The target is a GNAT family acetyltransferase from Pseudomonadota.

Target sequence: MKFSPGSAVEFRTFLPSDHERLVQLWHECDLTRPWNDPADDIRQCIENPSSELLVAIAGDILCGSVMMGCDGHRGWVYYLAVDPKTRHQGIGRTLMDYAETWMRARKVPKIQAMIRHDNLAVRGFYGRLNYRDGDVQLVQKWLTDETS

Starting minibinder: MSIADVYLDIIGEVEDRNLRVPMMLIYIKLLDSNLDKDDIENWEEIFEEFSEEYPEFKEDFDEALERLREARQ

The two are predicted to dock like this:
């Protein structure tokens, strides 16, 4: 099967009509949390020229996504999702190849993702793509709970 | 500067996300195929294929290809 023309899988930028199915895909892939608003994340990504949201469509069904961006120092990947029903077709690899090429075109020398400790499948996926664990600890502070 | 490096610079200049996606997929197709990225004929073949699928971007693809031909010498 050809990867591009005549392929069963189309890759394109996010469209507003994708919104409901994309959020549902993220939920099915355990990428949503009650304290994060996916609609805000999508809007911020679309409005930022240093970020991009790519979707994968198989037979008119949205089956994959990757959100990529750079912060002026590093490249970051968020919301990498592949519908389990379409796995093993190389969709995840193509999405990451796209993200890596996107970073190379912007002269970003390192691409990074945050992976939940208990997600062995995702860790295995990135390991097969030659990603290495960072020797760092992530620390966080919410700034929005001080708005009152 | 290799043909592939020139192409990455061209992609970096693109602001229209609808154009950038197929241009990125061209690069990825070369990457996946193990084709020689310094052989301009491999680029010409893949650009022809993408021009058929994305006829609205044919002029953009032709411009990019011409820049690659200049780099190949």
């Amino acid at each position: 099967m050809k990867f591009s023309p005549g392929s069963a899988v189309e890759f394109r930028t996010f469209l507003p009509s994708d919104h409901e199915r994309l959020v549902q895909l993220w939920h099915e892939c355990d990428l949503t949390r009650p304290w994060n608003d996916p609609a805000d994340d999508i809007r911020q990504c679309i409005e930022n020229p240093s970020s991009e949201l790519l979707v994968a469509i198989a037979g008119d069904i949205l089956c994959g996504s990757v959100m990529m961006g750079c912060d002026g120092h590093r490249g970051w990947v968020y919301y990498l999702a592949v519908d389990p029903k379409t796995r093993h077709q190389g969709i995840g690899r193509t999405l990451m190849d796209y993200a890596e090429t996107w970073m190379r075109a912007r002269k970003v020398p390192k691409i990074q993702a945050m992976i939940r400790h208990d997600n062995l499948a995702v860790r295995g996926f990135y390991g097969r793509l030659n990603y290495r664990d960072g020797d760092v600890q992530l620390v966080q502070k919410w700034l929005t709970d001080e708005t009152s | 500067m290799s043909i592939a490096d020139v192409y990455l610079d061209i992609i970096g200049e693109v602001e229209d996300r609808n154009l950038r996606v197929p241009m990125m997929l061209i690069y990825i197709k070369l990457l996946d195929s193990n084709l020689d990225k310094d052989d301009i004929e491999n680029w010409e073949e893949i650009f022809e294929e993408f021009s058929e699928e994305y006829p609205e971007f044919k002029e953009d693809f032709d411009e990019a290809l011409e820049r690659l031909r200049e780099a190949r010498q």

All structures and binding changes here were predicted by a computational model, and none was measured.

## Design 1: D9V, E49K

Binder D9, on helix 1, formed a salt bridge with target K107, while binder E49, on helix 3, had no stable contact. My read on this pair was a probable loss in predicted affinity, so the starting design remained the parent sequence. Neither new residue engaged the target. Valine cannot offer lysine a polar partner, which may explain the loss, though E49K could have contributed.

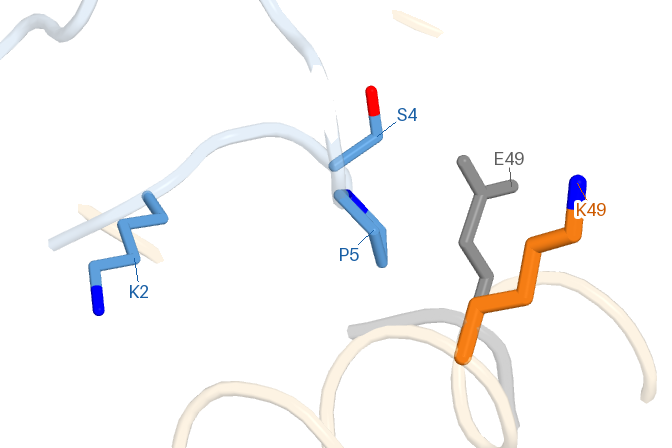
E49K near target K2, S4 and P5, with the old side chain gray, the new one orange and target residues blue. The close-ups each come from a single predicted structure, whose polar contacts are dashed; the text follows the consensus of the predictions, so the two can differ.

## Design 2: L8K, I11V, L25W, K29D

On binder helix 1, L8 lay against target R104 and A105, and I11 against A105. On helix 2, L25 touched target F3 and F11, and K29 touched F3. The variant came out as likely far looser than the parent sequence in the model and was dropped. It could not be placed reliably on the target. A lysine beside target R104 or an oversized tryptophan could have been responsible, but neither was tested alone.

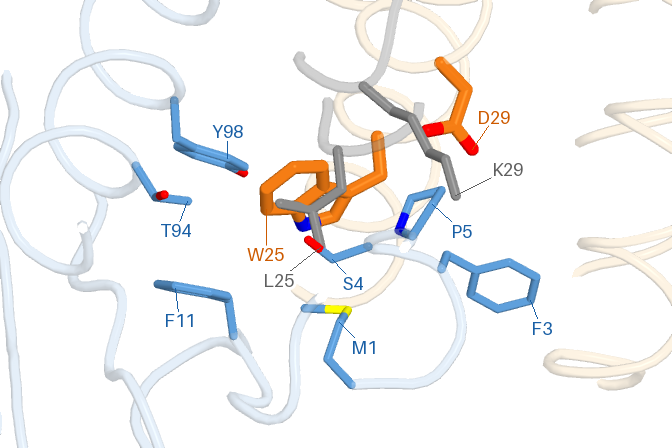
L25W and K29D, with target residues including F3, F11 and Y98.

## Design 3: I40L

Binder I40 sat on helix 3 without a lasting target contact. The prediction flagged this mutation as possibly neutral for affinity, and it was not kept. Leucine made no contact either, consistent with a conservative swap outside the interface.

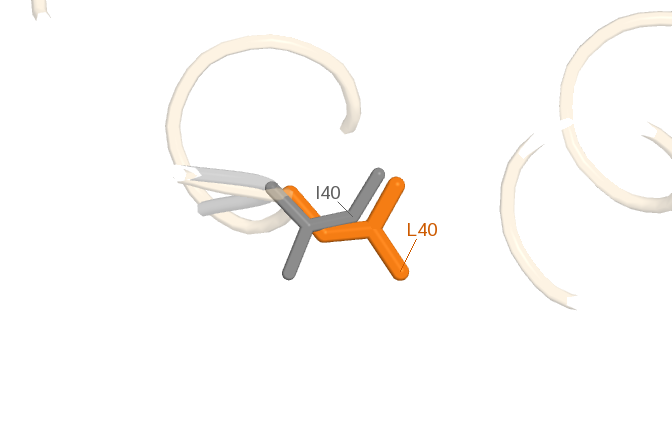
I40L, with no target residue close enough to draw.

## Design 4: N18Q, P22R, L31R, E53N

Binder N18 only grazed target T13. Its helix 2 companions P22 and L31 had no regular partners, nor did E53 on helix 3. With these mutations introduced, the predicted verdict was impaired binding, and the parent sequence stood.

Q18 still grazed target T13, and R22 and N53 stayed unengaged. R31 gained a salt bridge with target D97 and a hydrogen bond to T101, while binder V21 and L25 picked up target T13 and Y98, respectively. These gains do not explain the loss, a reminder that added contacts can mislead.

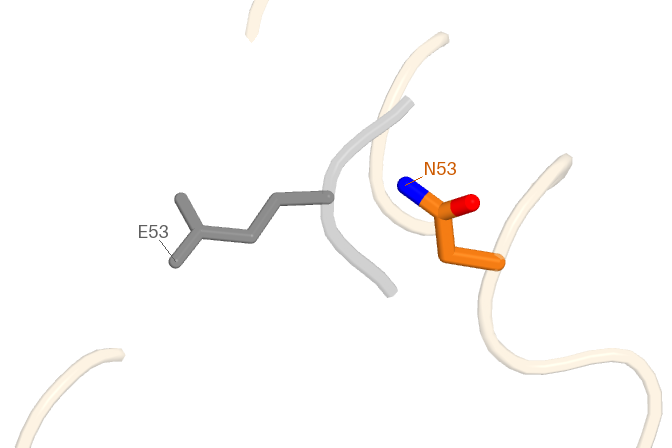
E53N, with the old binder laid onto the new pose and no target residue near enough to show.

## Design 5: R17K, D32R

At one end of binder helix 2, R17 hydrogen-bonded to the backbone of target I46, N48 and S51 and rested on E52. At the other, binder D32 sat near the similarly negative target D97. Following these mutations, the modelled complex was more stable, and this became the parent sequence.

K17 traded the old contacts for packing against target T13. R32 formed a salt bridge with target D97 and both packed against and hydrogen-bonded to T94, despite the nearby positive R93. Binder Y54 also gained a hydrogen bond to the backbone of target K2. Turning repulsion into attraction at position 32 seemed the likeliest benefit, although the mutations came together.

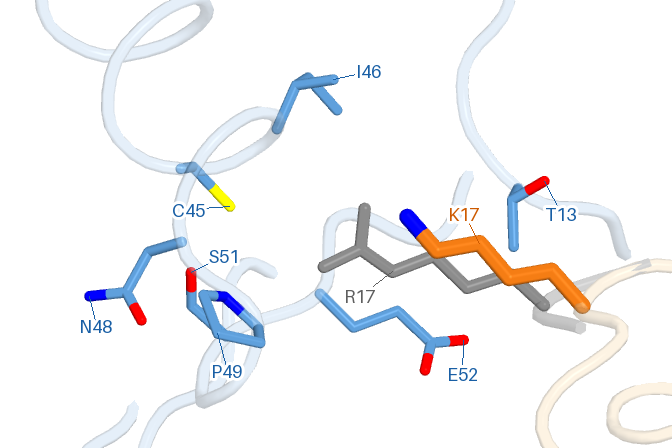
R17K, with target residues including T13, I46, N48, S51 and E52.

## Design 6: V21Y, M24V, E49K, F50M

On binder helix 2, V21 touched target R12 and Y98, and M24 nestled against target Y98, T101 and W102. On helix 3, E49 now met target P5, and F50 brushed target K2 and F3. Versus the parent sequence, this variant was predicted to be a much weaker binder and was discarded. No dependable binding geometry emerged. Tyrosine may have crowded position 21, or valine may have fallen short of the aromatic patch that methionine reached.

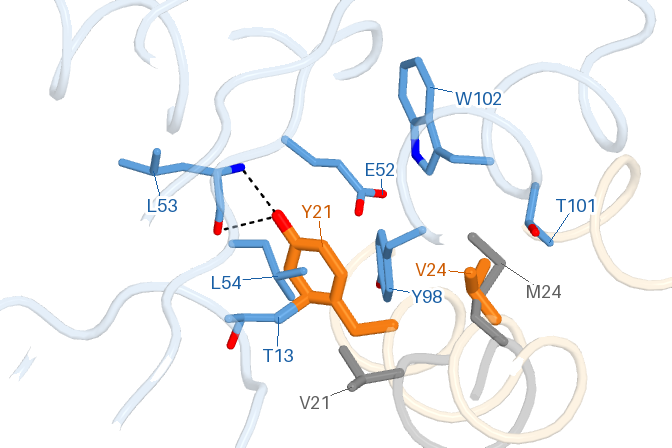
V21Y and M24V, with target residues including L54, Y98, T101 and W102.

## Design 7: L25Q

Binder L25, midway along helix 2, leaned on target F3. I read the prediction for L25Q as a probable affinity gain, and it was carried forward. Q25 lay against target Y98, and binder K17 picked up target E52. Binder V21 lost target Y98, and binder Y54 lost its backbone hydrogen bond. Glutamine may suit this spot because its stem can pack on an aromatic ring while its tip tolerates polar surroundings.

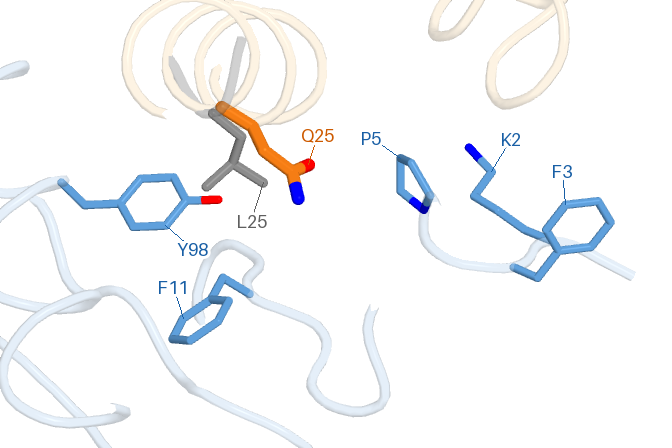
L25Q among target K2, F3, P5, F11 and Y98.

## Design 8: D5E, V14T

Neither binder D5, on helix 1, nor V14, in the following loop, held a target contact. Computed binding came out as likely on par with the parent sequence, which was retained. E5 and T14 also stayed clear of the target, so these modest swaps probably had little to act on.

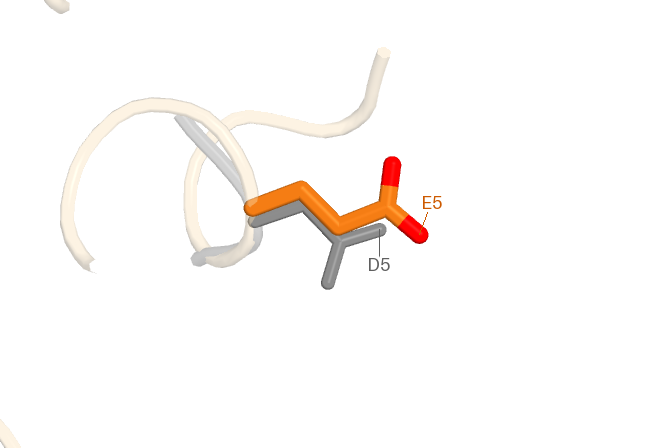
D5E, with no target residue within drawing range.

## Design 9: M23F, I26T

Binder M23 and I26 belonged to helix 2 but did not engage the target. The model flagged a possible large loss of affinity, and the pair was rejected. The replacements made no contacts either, while binder K17 left target T13 for a hydrogen bond to the backbone of S51. That hardly explains so large a drop; disturbed packing within the binder is one possibility.

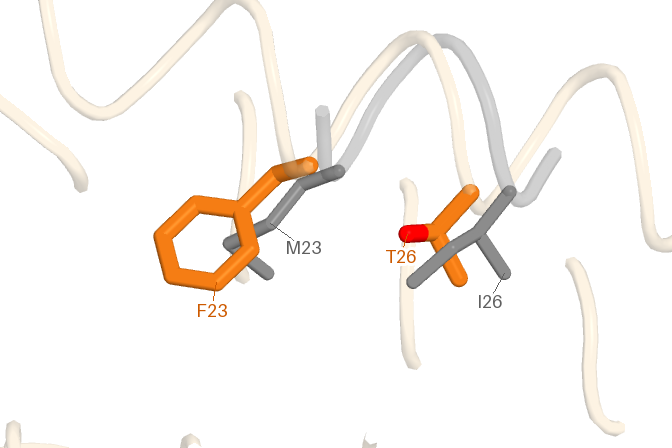
I26T and M23F, with no target residue close enough to show.

## Design 10: P22R, I26T, L31K, R72A

Binder P22, I26 and L31 on helix 2, and R72 on helix 4, all lacked persistent target contacts. Once these mutations were introduced, the computed verdict was improved binding, and all entered the parent sequence.

The contacts gave no clear reason. K31 sat near the like-charged target R104, the other new residues had no partners, and binder L8 and K17 lost target A105 and E52, respectively. Replacing proline may have steadied helix 2, although P22R had not rescued design 4. I26T was tolerable here, which cast suspicion on M23F in design 9.

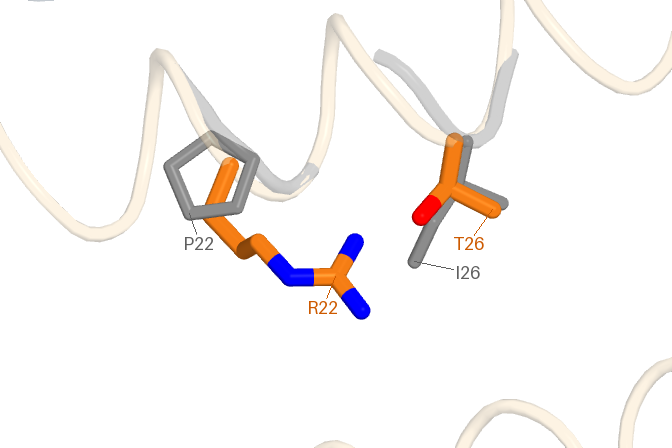
P22R and I26T, with no target residue near enough to draw.

## Design 11: D9N, F61Y

Binder D9 still held its salt bridge with target K107, and F61 on binder helix 4 had no target partner. After these mutations, the complex was predicted to be more stable, and both were kept.

N9 hydrogen-bonded to target K107, while Y61 remained outside the interface. Binder R22 and E49 gained hydrogen bonds to the backbone of target F11 and S4, respectively, and binder E45 met target F3. Alongside design 1, this suggested that position 9 benefits from polarity without needing a charge, though F61Y may share the credit.

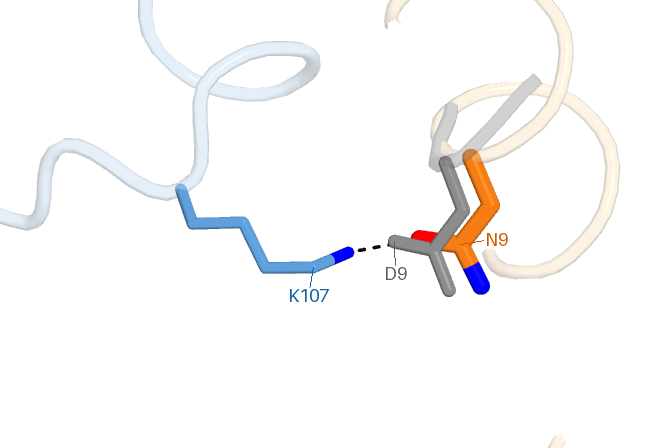
D9N beside target K107.

## Design 12: I11F, K17L

Binder I11 rested on target A105, and binder K17 on target T13. Against the parent sequence, the modelled variant was probably the weaker binder by far, and it was set aside. Its position on the target was too uncertain to assign contacts. Phenylalanine may have been too bulky beside target A105, or leucine may have suited the polar surroundings of position 17 poorly.

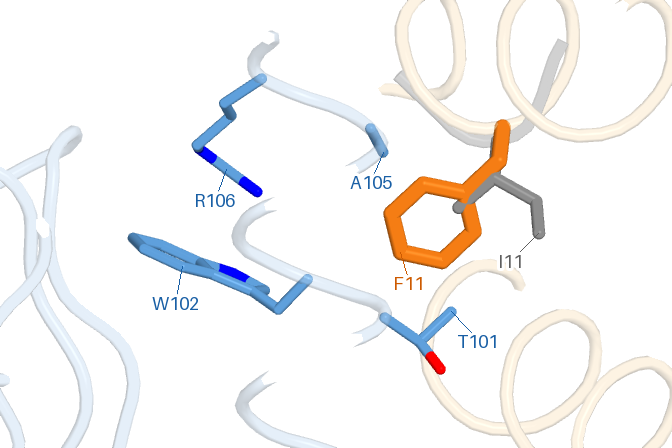
I11F with target T101, W102, A105 and R106.

## Design 13: K17R

This mutation restored the original arginine where binder K17 touched target T13. My read was probably no real difference in predicted affinity, and lysine stayed.

R17 packed against target T13, I46 and E52 and recovered its hydrogen bonds to the backbone of I46, N48 and S51. Elsewhere, contacts around target M1 and K2 reshuffled, including a new salt bridge from binder E45 to target K2. The richer network apparently brought no net benefit, which pointed toward D32R as the useful part of design 5.

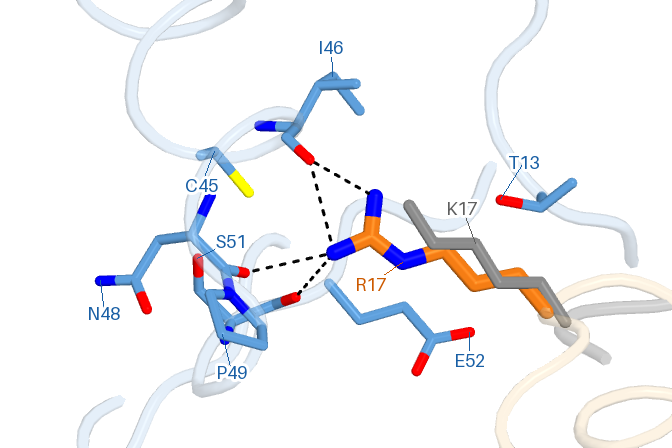
K17R, with target residues including T13, I46, N48, S51 and E52.

## Design 14: M24I, Y27T

On helix 2, binder M24 contacted target Y98, T101 and W102, and binder Y27 covered target T101. Predicted binding came out as likely much looser than for the parent sequence, so neither mutation was kept.

Both replacements retained those partners, and binder V21 regained target Y98. However, binder Q25 lost target Y98, and binder L35 lost target M1 and F3. Beta-branched side chains may have fitted less snugly and favored the helix less, as valine may have at position 24 in design 6.

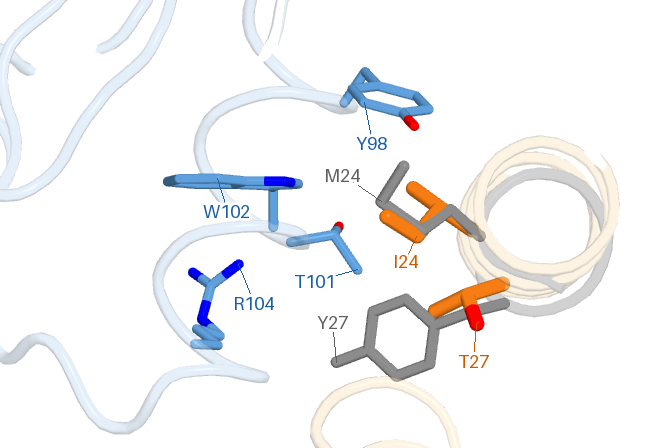
M24I and Y27T with target Y98, T101, W102 and R104.

## Design 15: G12A, Y27K

Binder G12, on helix 1, skimmed target A105, while binder Y27 lay on target T101. The prediction raised a flag for a possible affinity loss, leaving the parent sequence unchanged.

A12 packed against target A105, and K27 still reached target T101. Binder L30 and L35 lost target F3 and M1, respectively, and binder K31 no longer sat near target R104. Lysine may have been a poor substitute for tyrosine's broad ring, though G12A could also have mattered.

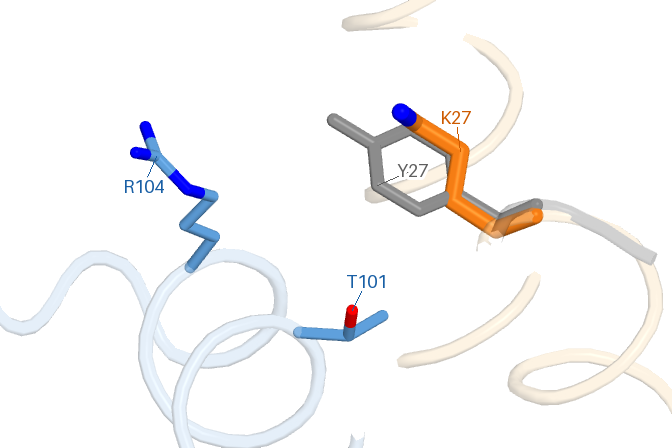
Y27K near target T101 and R104.

## Design 16: K17A, I28V, L35A, Y54V

On binder helix 2, K17 touched target T13, and I28 touched target D97 and Y98. In the binder's loops, L35 met target M1 and F3, and Y54 just reached target P5. Compared with the parent sequence, this variant was expected to bind far more weakly and was dropped.

A17 kept target T13, but V28 held only D97, and A35 and V54 had no partners. Binder K31 gained a salt bridge with target D97, yet binder R22 lost its hydrogen bond, and L30 and E45 both lost target F3. Shrinking several side chains together probably removed too much packing.

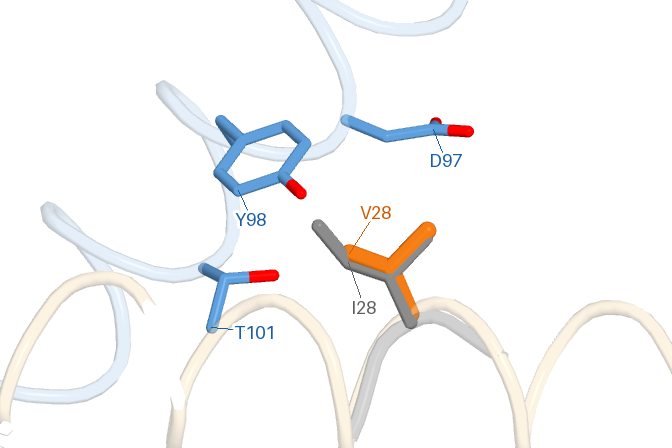
I28V with target D97, Y98 and T101.

## The final design and what the target wants

Design 11 was the best overall, predicted to bind far better than the start. It carried D9N, R17K, P22R, L25Q, I26T, L31K, D32R, F61Y and R72A, and its interface was modelled with confidence.

Final sequence: MSIADVYLNIIGEVEDKNLRVRMMQTYIKLKRSNLDKDDIENWEEIFEEFSEEYPEFKEDYDEALERLREAAQ

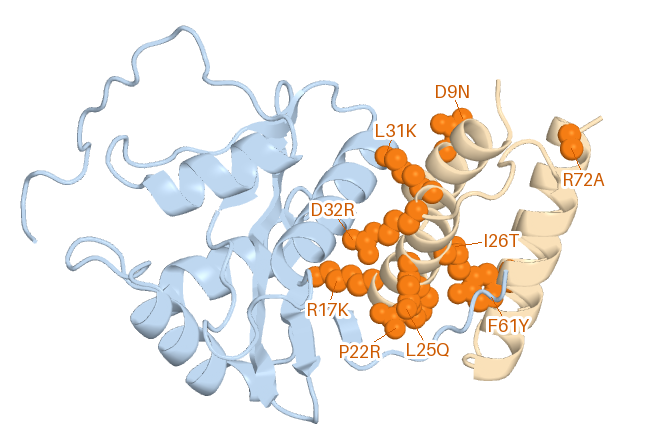
The final complex, with the target pale blue, the binder pale orange and side chains that differ from the start as orange spheres.

The predictions favored an interface built on binder helix 2, with flexible methionine at 24, aromatic tyrosine at 27 and isoleucine at 28 covering the target patch around Y98, T101 and W102. Glutamine at 25, the only gain shown by a single mutation, packed on target Y98 and ultimately hydrogen-bonded to the backbone of P5. Arginines at binder positions 20 and 32 paired with target E52 and D97, and position 17 took lysine or arginine about equally well.

Around that core, the favored design had a polar residue at 9 for target K107 and aliphatic residues at 8 and 11 for target R104 and A105. Binder L30, L35 and helix 3 covered the target's N-terminal stretch, especially F3.

Mostly on the evidence of combined mutations, the predictions argued against an acid facing target D97, bulky aromatics at binder positions 11, 21, 23 and 25, beta-branched replacements at 24 and 27, and smaller side chains at 28 and 35.